# Side-chain substitutions in a minibinder against a DUF4031 protein

Our target was a DUF4031 domain-containing protein.

Target sequence: MAVYVDDMKWPFKGMVMCHMLADTTEELHAMAALLGMERRWVQYPGTPKEHYDIPMQRRVLAVEAGAIEVNWRFVVGLIRSRRDDAT

Starting minibinder: QPDQSSEEEHIAVMRRKYPKDFARLKALARKLEENGGEMSEADEKEFERLMKKLGFNGRALLHLLPDQ

This is the structural model for those sequences.
């Protein structure tokens, strides 16, 4: 069970952002809380696409806390896997 | 969620302005998701070309994937 941060970078309000996803919703929100992110900032809550947009500074902290750096191809596969989860 | 609204506007513009290219990009994104992140080299090159042509970056990728 793990948290992932991707390599898709874009500018936002003077910051550079990426995506943060996880194997489970619980892990995603636990890491987000550790990083000081507010729950209401989550994107696509309750769906396979559930994630946070995080700045590079927080990405560094996530990796230090055990998040795994991944590419966009992995992120797409993760979303598919979450769509296919538990019957 | 002001940023999600801005990306949705960009998507709507590109869907209207370049309907065939946008439809192809969506089809490739669906194929990519269905195959767990795997595509042929030719499809990858086409996907990257269309992303660049329509002005999409990594933020848009998640908006292009099926919601459900």
């Amino acid at each position: 069970m793990a948290v992932y941060v991707d390599d898709m970078k874009w500018p936002f309000k003077g910051m550079v952002m990426c995506h943060m996803l996880a194997d489970t919703t619980e892990e995603l929100h636990a890491m987000a809380a550790l990083l000081g992110m507010e729950r209401r900032w989550v994107q696509y809550p309750g769906t396979p696409k559930e994630h946070y947009d995080i700045p590079m500074q927080r990405r560094v902290l996530a990796v230090e806390a055990g998040a795994i750096e991944v590419n966009w191809r992995f992120v797409v596969g993760l979303i598919r896997s979450r769509r296919d989860d538990a019957t | 969620q002001p940023d999600q609204s801005s990306e949705e506007e960009h998507i709507a513009v590109m869907r209207r302005k370049y309907p065939k290219d946008f439809a192809r990009l969506k089809a490739l994104a669906r194929k990519l998701e269905e195959n767990g992140g795997e595509m042929s080299e030719a499809d990858e090159k086409e996907f990257e070309r269309l992303m660049k042509k329509l002005g999409f970056n990594g933020r848009a990728l998640l908006h292009l994937l099926p919601d459900q």

Every structure and binding outcome here came from computation, not from experiment.

## Round 1

We began with aspartate in place of the binder's Glu34, in helix 2, a substitution predicted to be neutral. Both residues made a backbone hydrogen bond to the target's Arg80. A bond through the main chain need not depend on side-chain length, which may be why shortening the acid mattered so little. The starting design remained the parent, our running best.

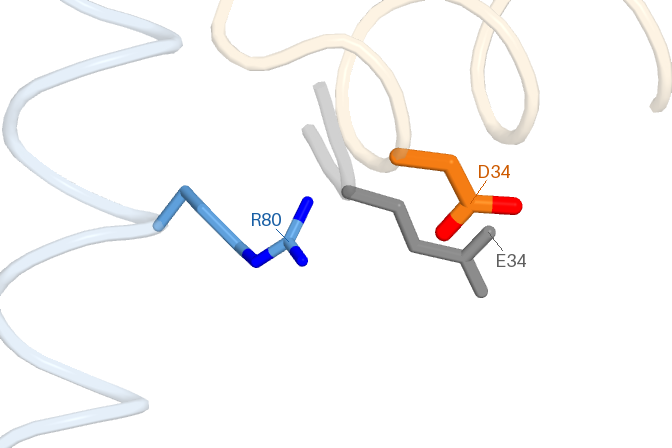
Aspartate in place of Glu34, with the old side chain gray, the new one orange and the target's Arg80 blue. Here and below, any dashes link polar atoms that lie close in one sampled model; the text goes by what most predictions agree on, which may be fewer bonds.

## Round 2

Next came two substitutions in the binder's helix 4: glutamate in place of Arg59 and phenylalanine in place of Leu61. The pair underperformed in silico and was dropped. Arg59 had rested against the target's Trp10, while Leu61 met its hydrophobic Met8, Trp72 and Val76. The variant could not be placed reliably, and the effect of reversing a charge could not be separated from that of adding a ring.

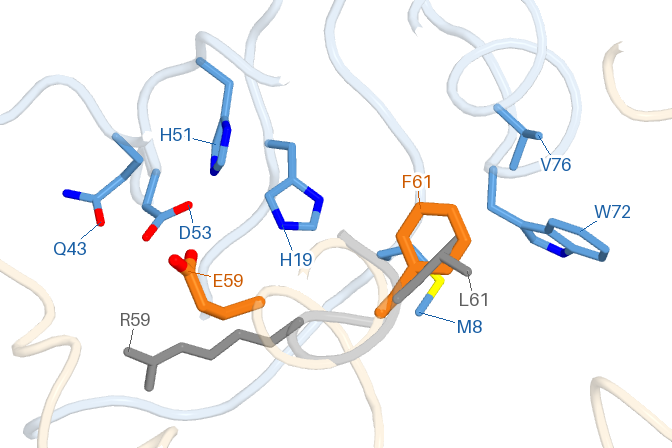
Glutamate in place of Arg59 and phenylalanine in place of Leu61, with target residues including Met8, Asp53, Trp72 and Val76.

## Round 3

Tyrosine in place of the binder's Leu62, also in helix 4, performed about like the parent in silico. Leucine had touched the target's His19 and His51. Tyrosine kept His19 and a backbone hydrogen bond to target Lys49, exchanged His51 for Val75 and Ile79, and hydrogen-bonded to target Asp6. Perhaps the cost of burying a hydroxyl offset those gains. Leucine stayed.

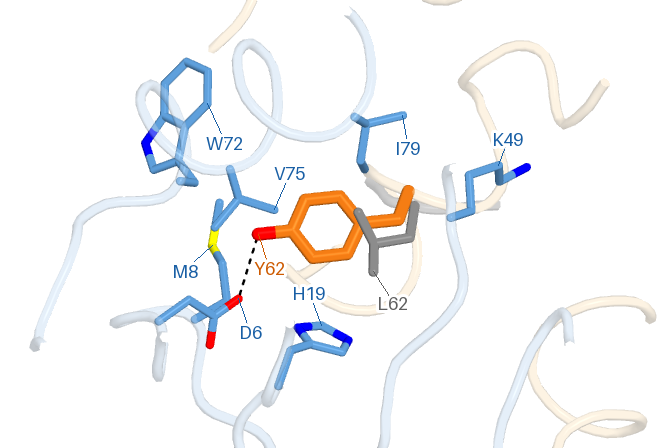
Tyrosine in place of Leu62, with target residues including Asp6, His19, Lys49, Val75 and Ile79.

## Round 4

What about leucine in place of the binder's Arg59? It was predicted to be deleterious, and arginine stayed. With no dependable model of the variant complex, we can only infer why. Arginine can lay its flat, charged end against an aromatic ring such as the target's Trp10, and leucine offers neither that charge nor that reach.

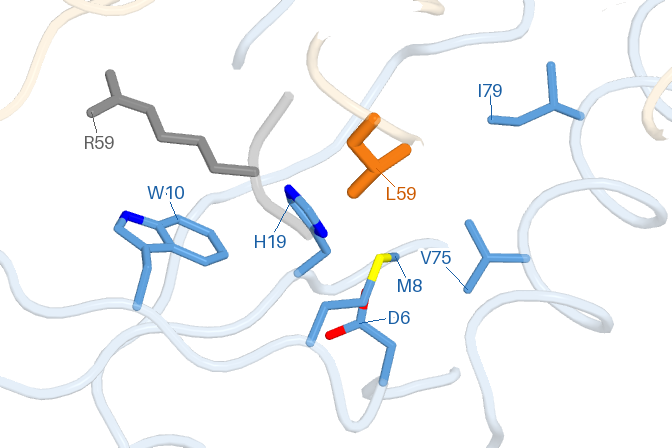
Leucine in place of Arg59, overlaid on the parent's pose, with target residues including Met8, Trp10 and His19.

## Round 5

This round combined methionine in place of the binder's Gly36 with leucine in place of Arg59. The combination underperformed in silico and was set aside. Gly36, in a loop, had only grazed the target's Arg73, Gly77 and Arg80, and the variant's placement was uncertain. Because the leucine had already fared worse alone, we learned little about methionine.

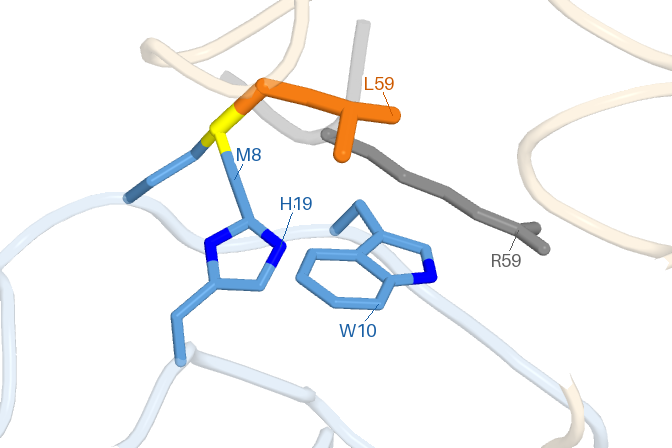
Leucine in place of Arg59, with the target's Met8, Trp10 and His19.

## Round 6

For serine in place of Gly37, in the same binder loop, the predicted effect was deleterious. Glycine had made a backbone hydrogen bond to the target's Arg73, whereas the variant yielded no trustworthy pose. Glycine can adopt backbone angles that strain other residues, and this loop may need that freedom. The parent was unchanged.

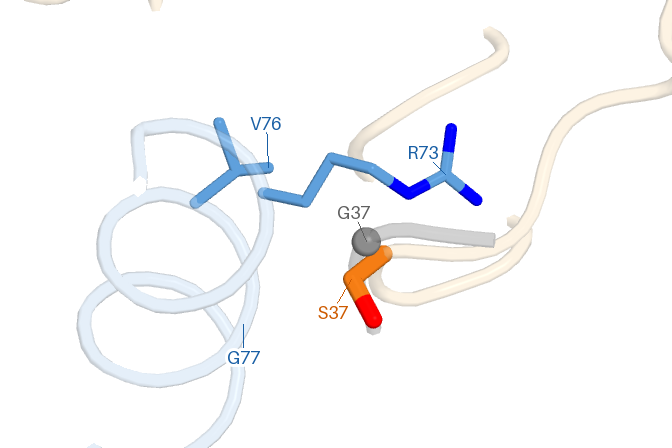
Serine in place of Gly37, with the target's Arg73, Val76 and Gly77.

## Round 7

Glycine in place of Asn35, at the end of the binder's helix 2, was predicted to be beneficial and gave us a new parent. Both residues merely brushed the target's Arg80, so the contacts did not explain the gain. One possibility is that glycine, common at helix ends, eased the turn into the loop.

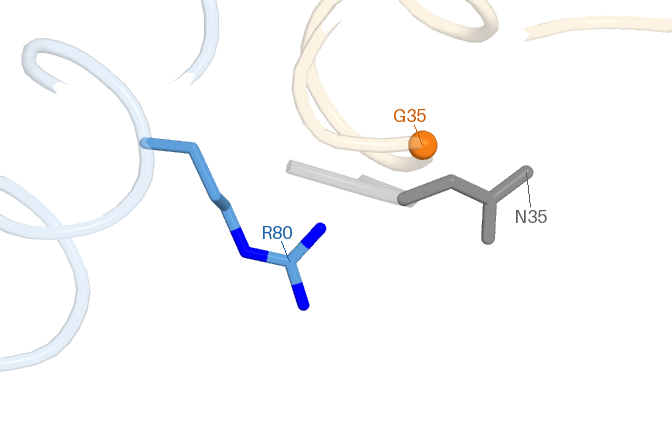
Glycine in place of Asn35, with the target's Arg80.

## Round 8

With isoleucine in place of Glu44, in helix 3, the binder outperformed its parent in silico and was carried forward. A salt bridge to the target's Arg73 gave way to packing against the same residue. Elsewhere, binder Glu33 gained a salt bridge to target Arg80 and binder Leu65 reached target Val76, while the binder's Gln4 and Gly37 lost hydrogen bonds. The charge pair at position 44 seemed dispensable, though the source of the gain was unclear.

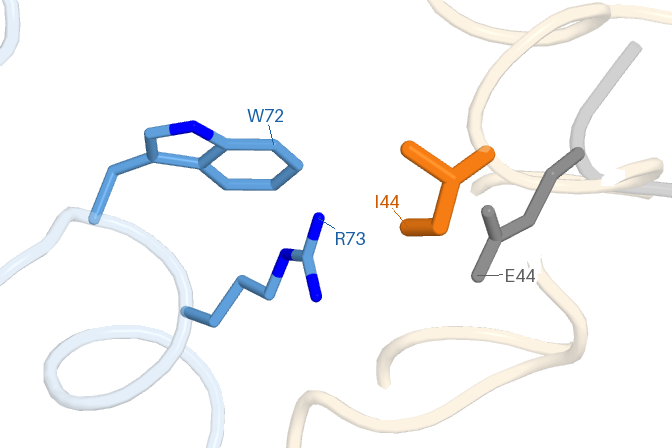
Isoleucine in place of Glu44, with the target's Trp72 and Arg73.

## Round 9

Asparagine in place of Gly58, in the binder's helix 4, was predicted to be deleterious. Glycine's backbone hydrogen bond to the target's His19 was replaced by contact with its Met8 and a hydrogen bond to its Lys9 backbone. Binder Glu33 also lost its salt bridge to target Arg80. In this parent, the new contacts apparently did not repay the losses, and glycine stayed.

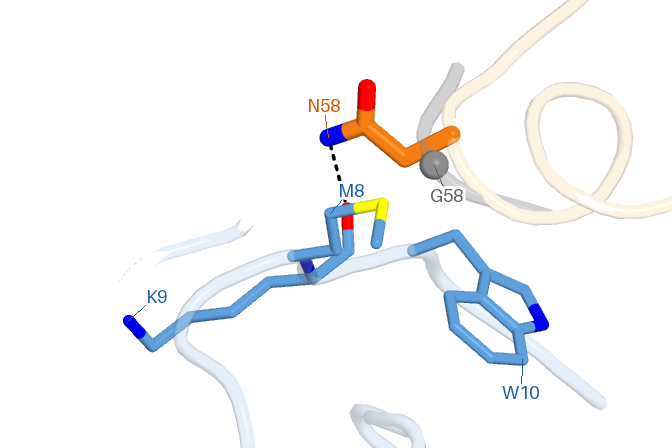
Asparagine in place of Gly58, with the target's Met8, Lys9 and Trp10.

## Round 10

Here the binder received aspartate in place of Glu34 and glutamine in place of the loop residue Glu38. Together they outperformed the parent in silico, and both were kept. Position 34, by now only skimming the target's Arg80, recovered its backbone hydrogen bond. Gln38 came just within reach of target Arg73, where glutamate had made no lasting contact. Aspartate alone had been neutral earlier, but in a different parent, so neither substitution can claim the credit.

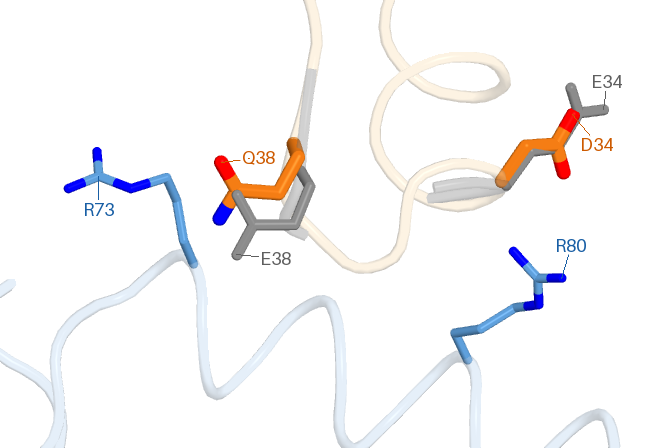
Aspartate in place of Glu34 and glutamine in place of Glu38, with the target's Arg73 and Arg80.

## Round 11

Valine in place of Glu33, in the binder's helix 2, was predicted to be beneficial and joined the parent. Valine kept the packing against the target's Val76 and Arg80, while giving up a salt bridge to Arg83 and a backbone hydrogen bond to Arg80. Binder Gly58 also regained its bond to target His19. A compact nonpolar side chain plausibly suited a patch formed by valine and an arginine's hydrocarbon stem.

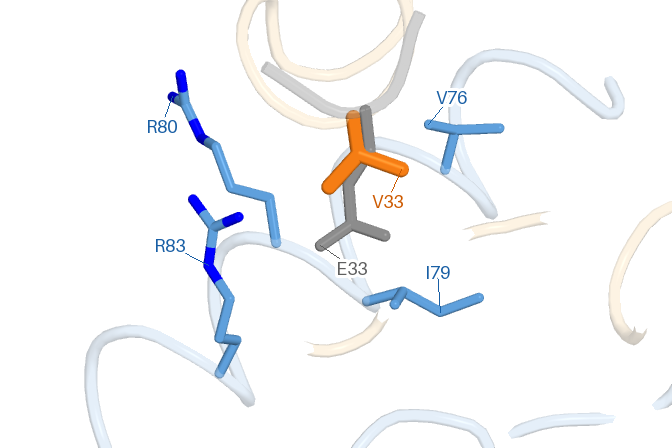
Valine in place of Glu33, with the target's Val76, Ile79, Arg80 and Arg83.

## Round 12

Then came lysine in place of the binder's Gly37 and lysine in place of Arg59. This variant underperformed by a wide margin in silico and was discarded. Lys59 still lay against the target's Trp10 and added a salt bridge to its Asp53. But position 37 lost its backbone hydrogen bond to target Arg73, and binder Asp34 lost its own to target Arg80. A disturbed loop would fit the earlier serine result, although neither lysine was tested alone.

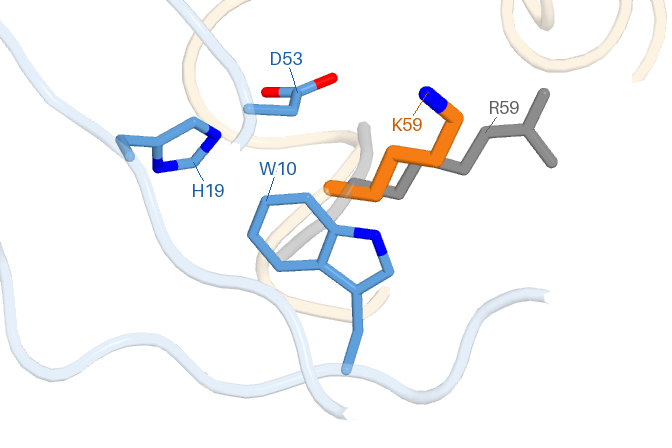
Lysine in place of Arg59, with the target's Trp10, His19 and Asp53.

## Round 13

Serine in place of the binder's Gln1, together with phenylalanine in place of Leu61, was predicted to be beneficial. Both were carried forward. At the N-terminus, serine hydrogen-bonded to the target's Gln43, whereas glutamine had lacked a steady partner. Phenylalanine kept leucine's contacts with target Met8 and Trp72 and traded His19 for Val76, a hydrophobic setting that should suit a ring. Either substitution could have supplied the gain, but the ring's acceptance here cast suspicion on the glutamate of round 2.

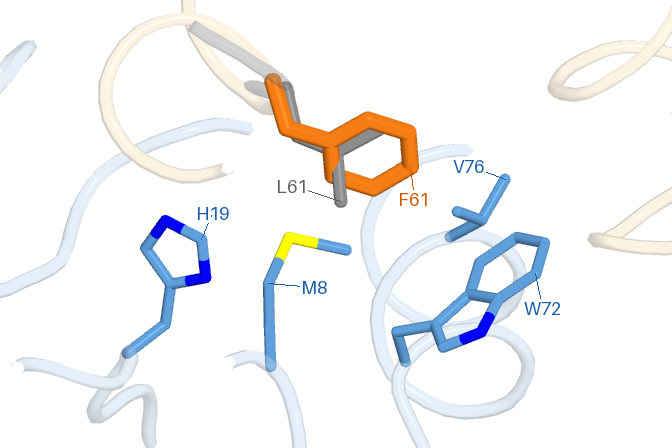
Phenylalanine in place of Leu61, with the target's Met8, His19, Trp72 and Val76.

## Round 14

With alanine in place of Lys52, in the binder's helix 3, the prediction was neutral. Neither residue consistently touched the target, so trimming this side chain presumably cost the interface little. The parent kept its lysine.

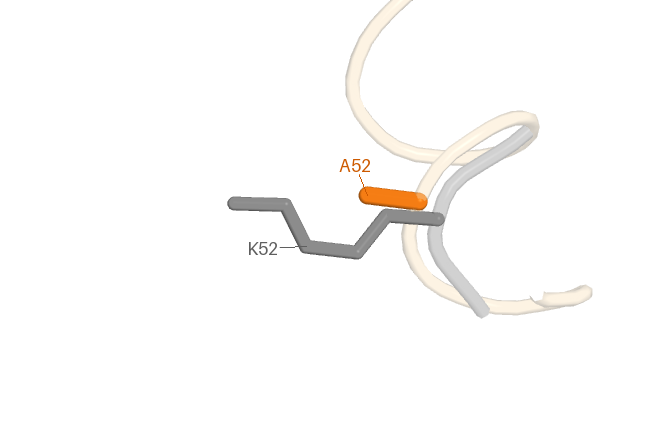
Alanine in place of Lys52, with no target residue close enough to be drawn.

## Round 15

Threonine in place of Asp67, in the binder's C-terminal tail, was predicted to be strongly deleterious and was not kept. Both residues lay against the target's Pro48 and Lys49, so local contacts did not explain the drop. At the binder's other end, Gln4 lost its hold on target Gln43 and Tyr44, and Asp3 approached the target's like-charged Asp53. Those shifts may have contributed.

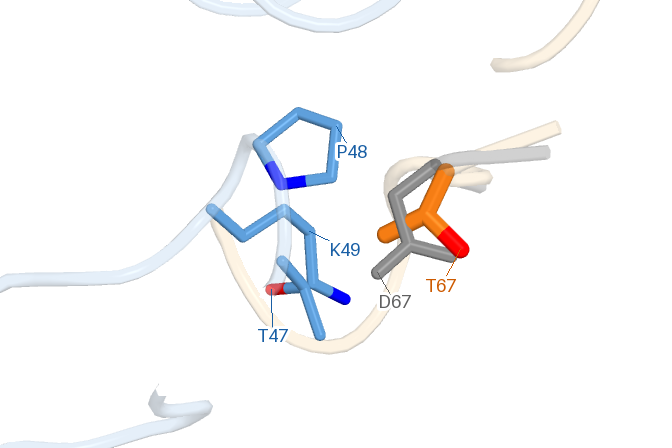
Threonine in place of Asp67, with the target's Thr47, Pro48 and Lys49.

## Round 16

What happened with asparagine in place of the binder's Gly58 and threonine in place of Asp67 together? The pair roughly matched the parent in silico, and the parent stood. Asn58 pressed against the target's Met8 and Trp10, which glycine had scarcely reached, and bonded to its Lys9 backbone. Thr67 added target Thr47 to its neighbors, and this time binder Gln4 held on. Each substitution had underperformed alone, asparagine in an earlier parent, so their effects apparently depended on context.

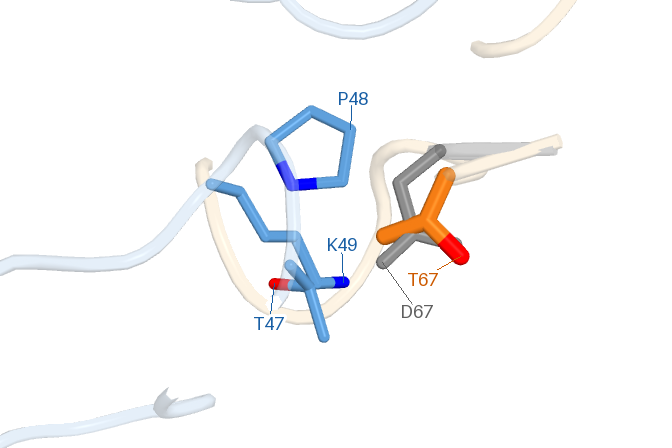
Threonine in place of Asp67, shown beside target residues Thr47, Pro48 and Lys49.

## Round 17

Glutamate in place of the binder's Ile44, a return to the starting residue, was predicted to be neutral. Packing against the target's Trp72 was exchanged for the old salt bridge to its Arg73. Isoleucine stayed, but its earlier advantage was no longer apparent, suggesting that in this parent either interaction would serve.

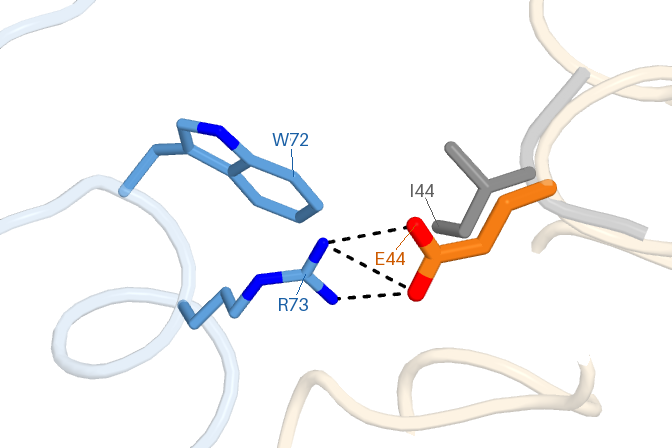
Glutamate in place of Ile44, with the target's Trp72 and Arg73.

## The best design and what this target wants

The parent from round 13 was the best overall. It far outperformed the starting design in silico, and its interface was predicted with confidence. Its new residues were Ser1, Val33, Asp34, Gly35, Gln38, Ile44 and Phe61.

Final sequence: SPDQSSEEEHIAVMRRKYPKDFARLKALARKLVDGGGQMSEADIKEFERLMKKLGFNGRAFLHLLPDQ

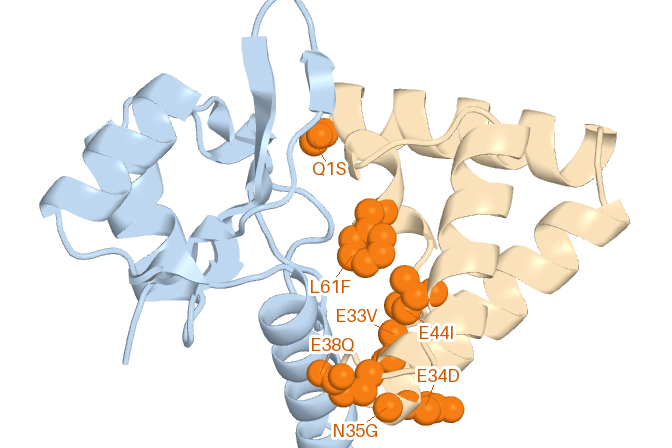
The whole final complex, with the target pale blue, the binder pale orange and side chains that differ from the start as orange spheres.

So what did the predictions favor? First, nonpolar cover for the target's Met8, Trp72 and Val76, supplied by the binder's Leu32, Val33, Ile44 and Phe61, although position 44 ultimately accepted glutamate too. In helix 4, they favored arginine at 59, against target Trp10 and Phe12, while leucine at 62 sufficed against target His19, His51 and Val75.

Second, they favored glycine at binder positions 35 and 37, around a turn where Asp34, Gly37 and Gln38 made polar contacts with the target's Arg73, Arg80 and Arg83. The binder's Gln4, Glu8 and His63 gathered around target Tyr44, and backbone hydrogen bonds from positions 62, 63 and 65 held target Lys49, though these interactions were never tested directly.

Finally, the predictions argued against leucine at 59, a side chain at 37, and either asparagine at 58 or threonine at 67 on its own. Nor did they reliably reward extra salt bridges: beside this target's arginines, nonpolar packing was predicted to do as well or better.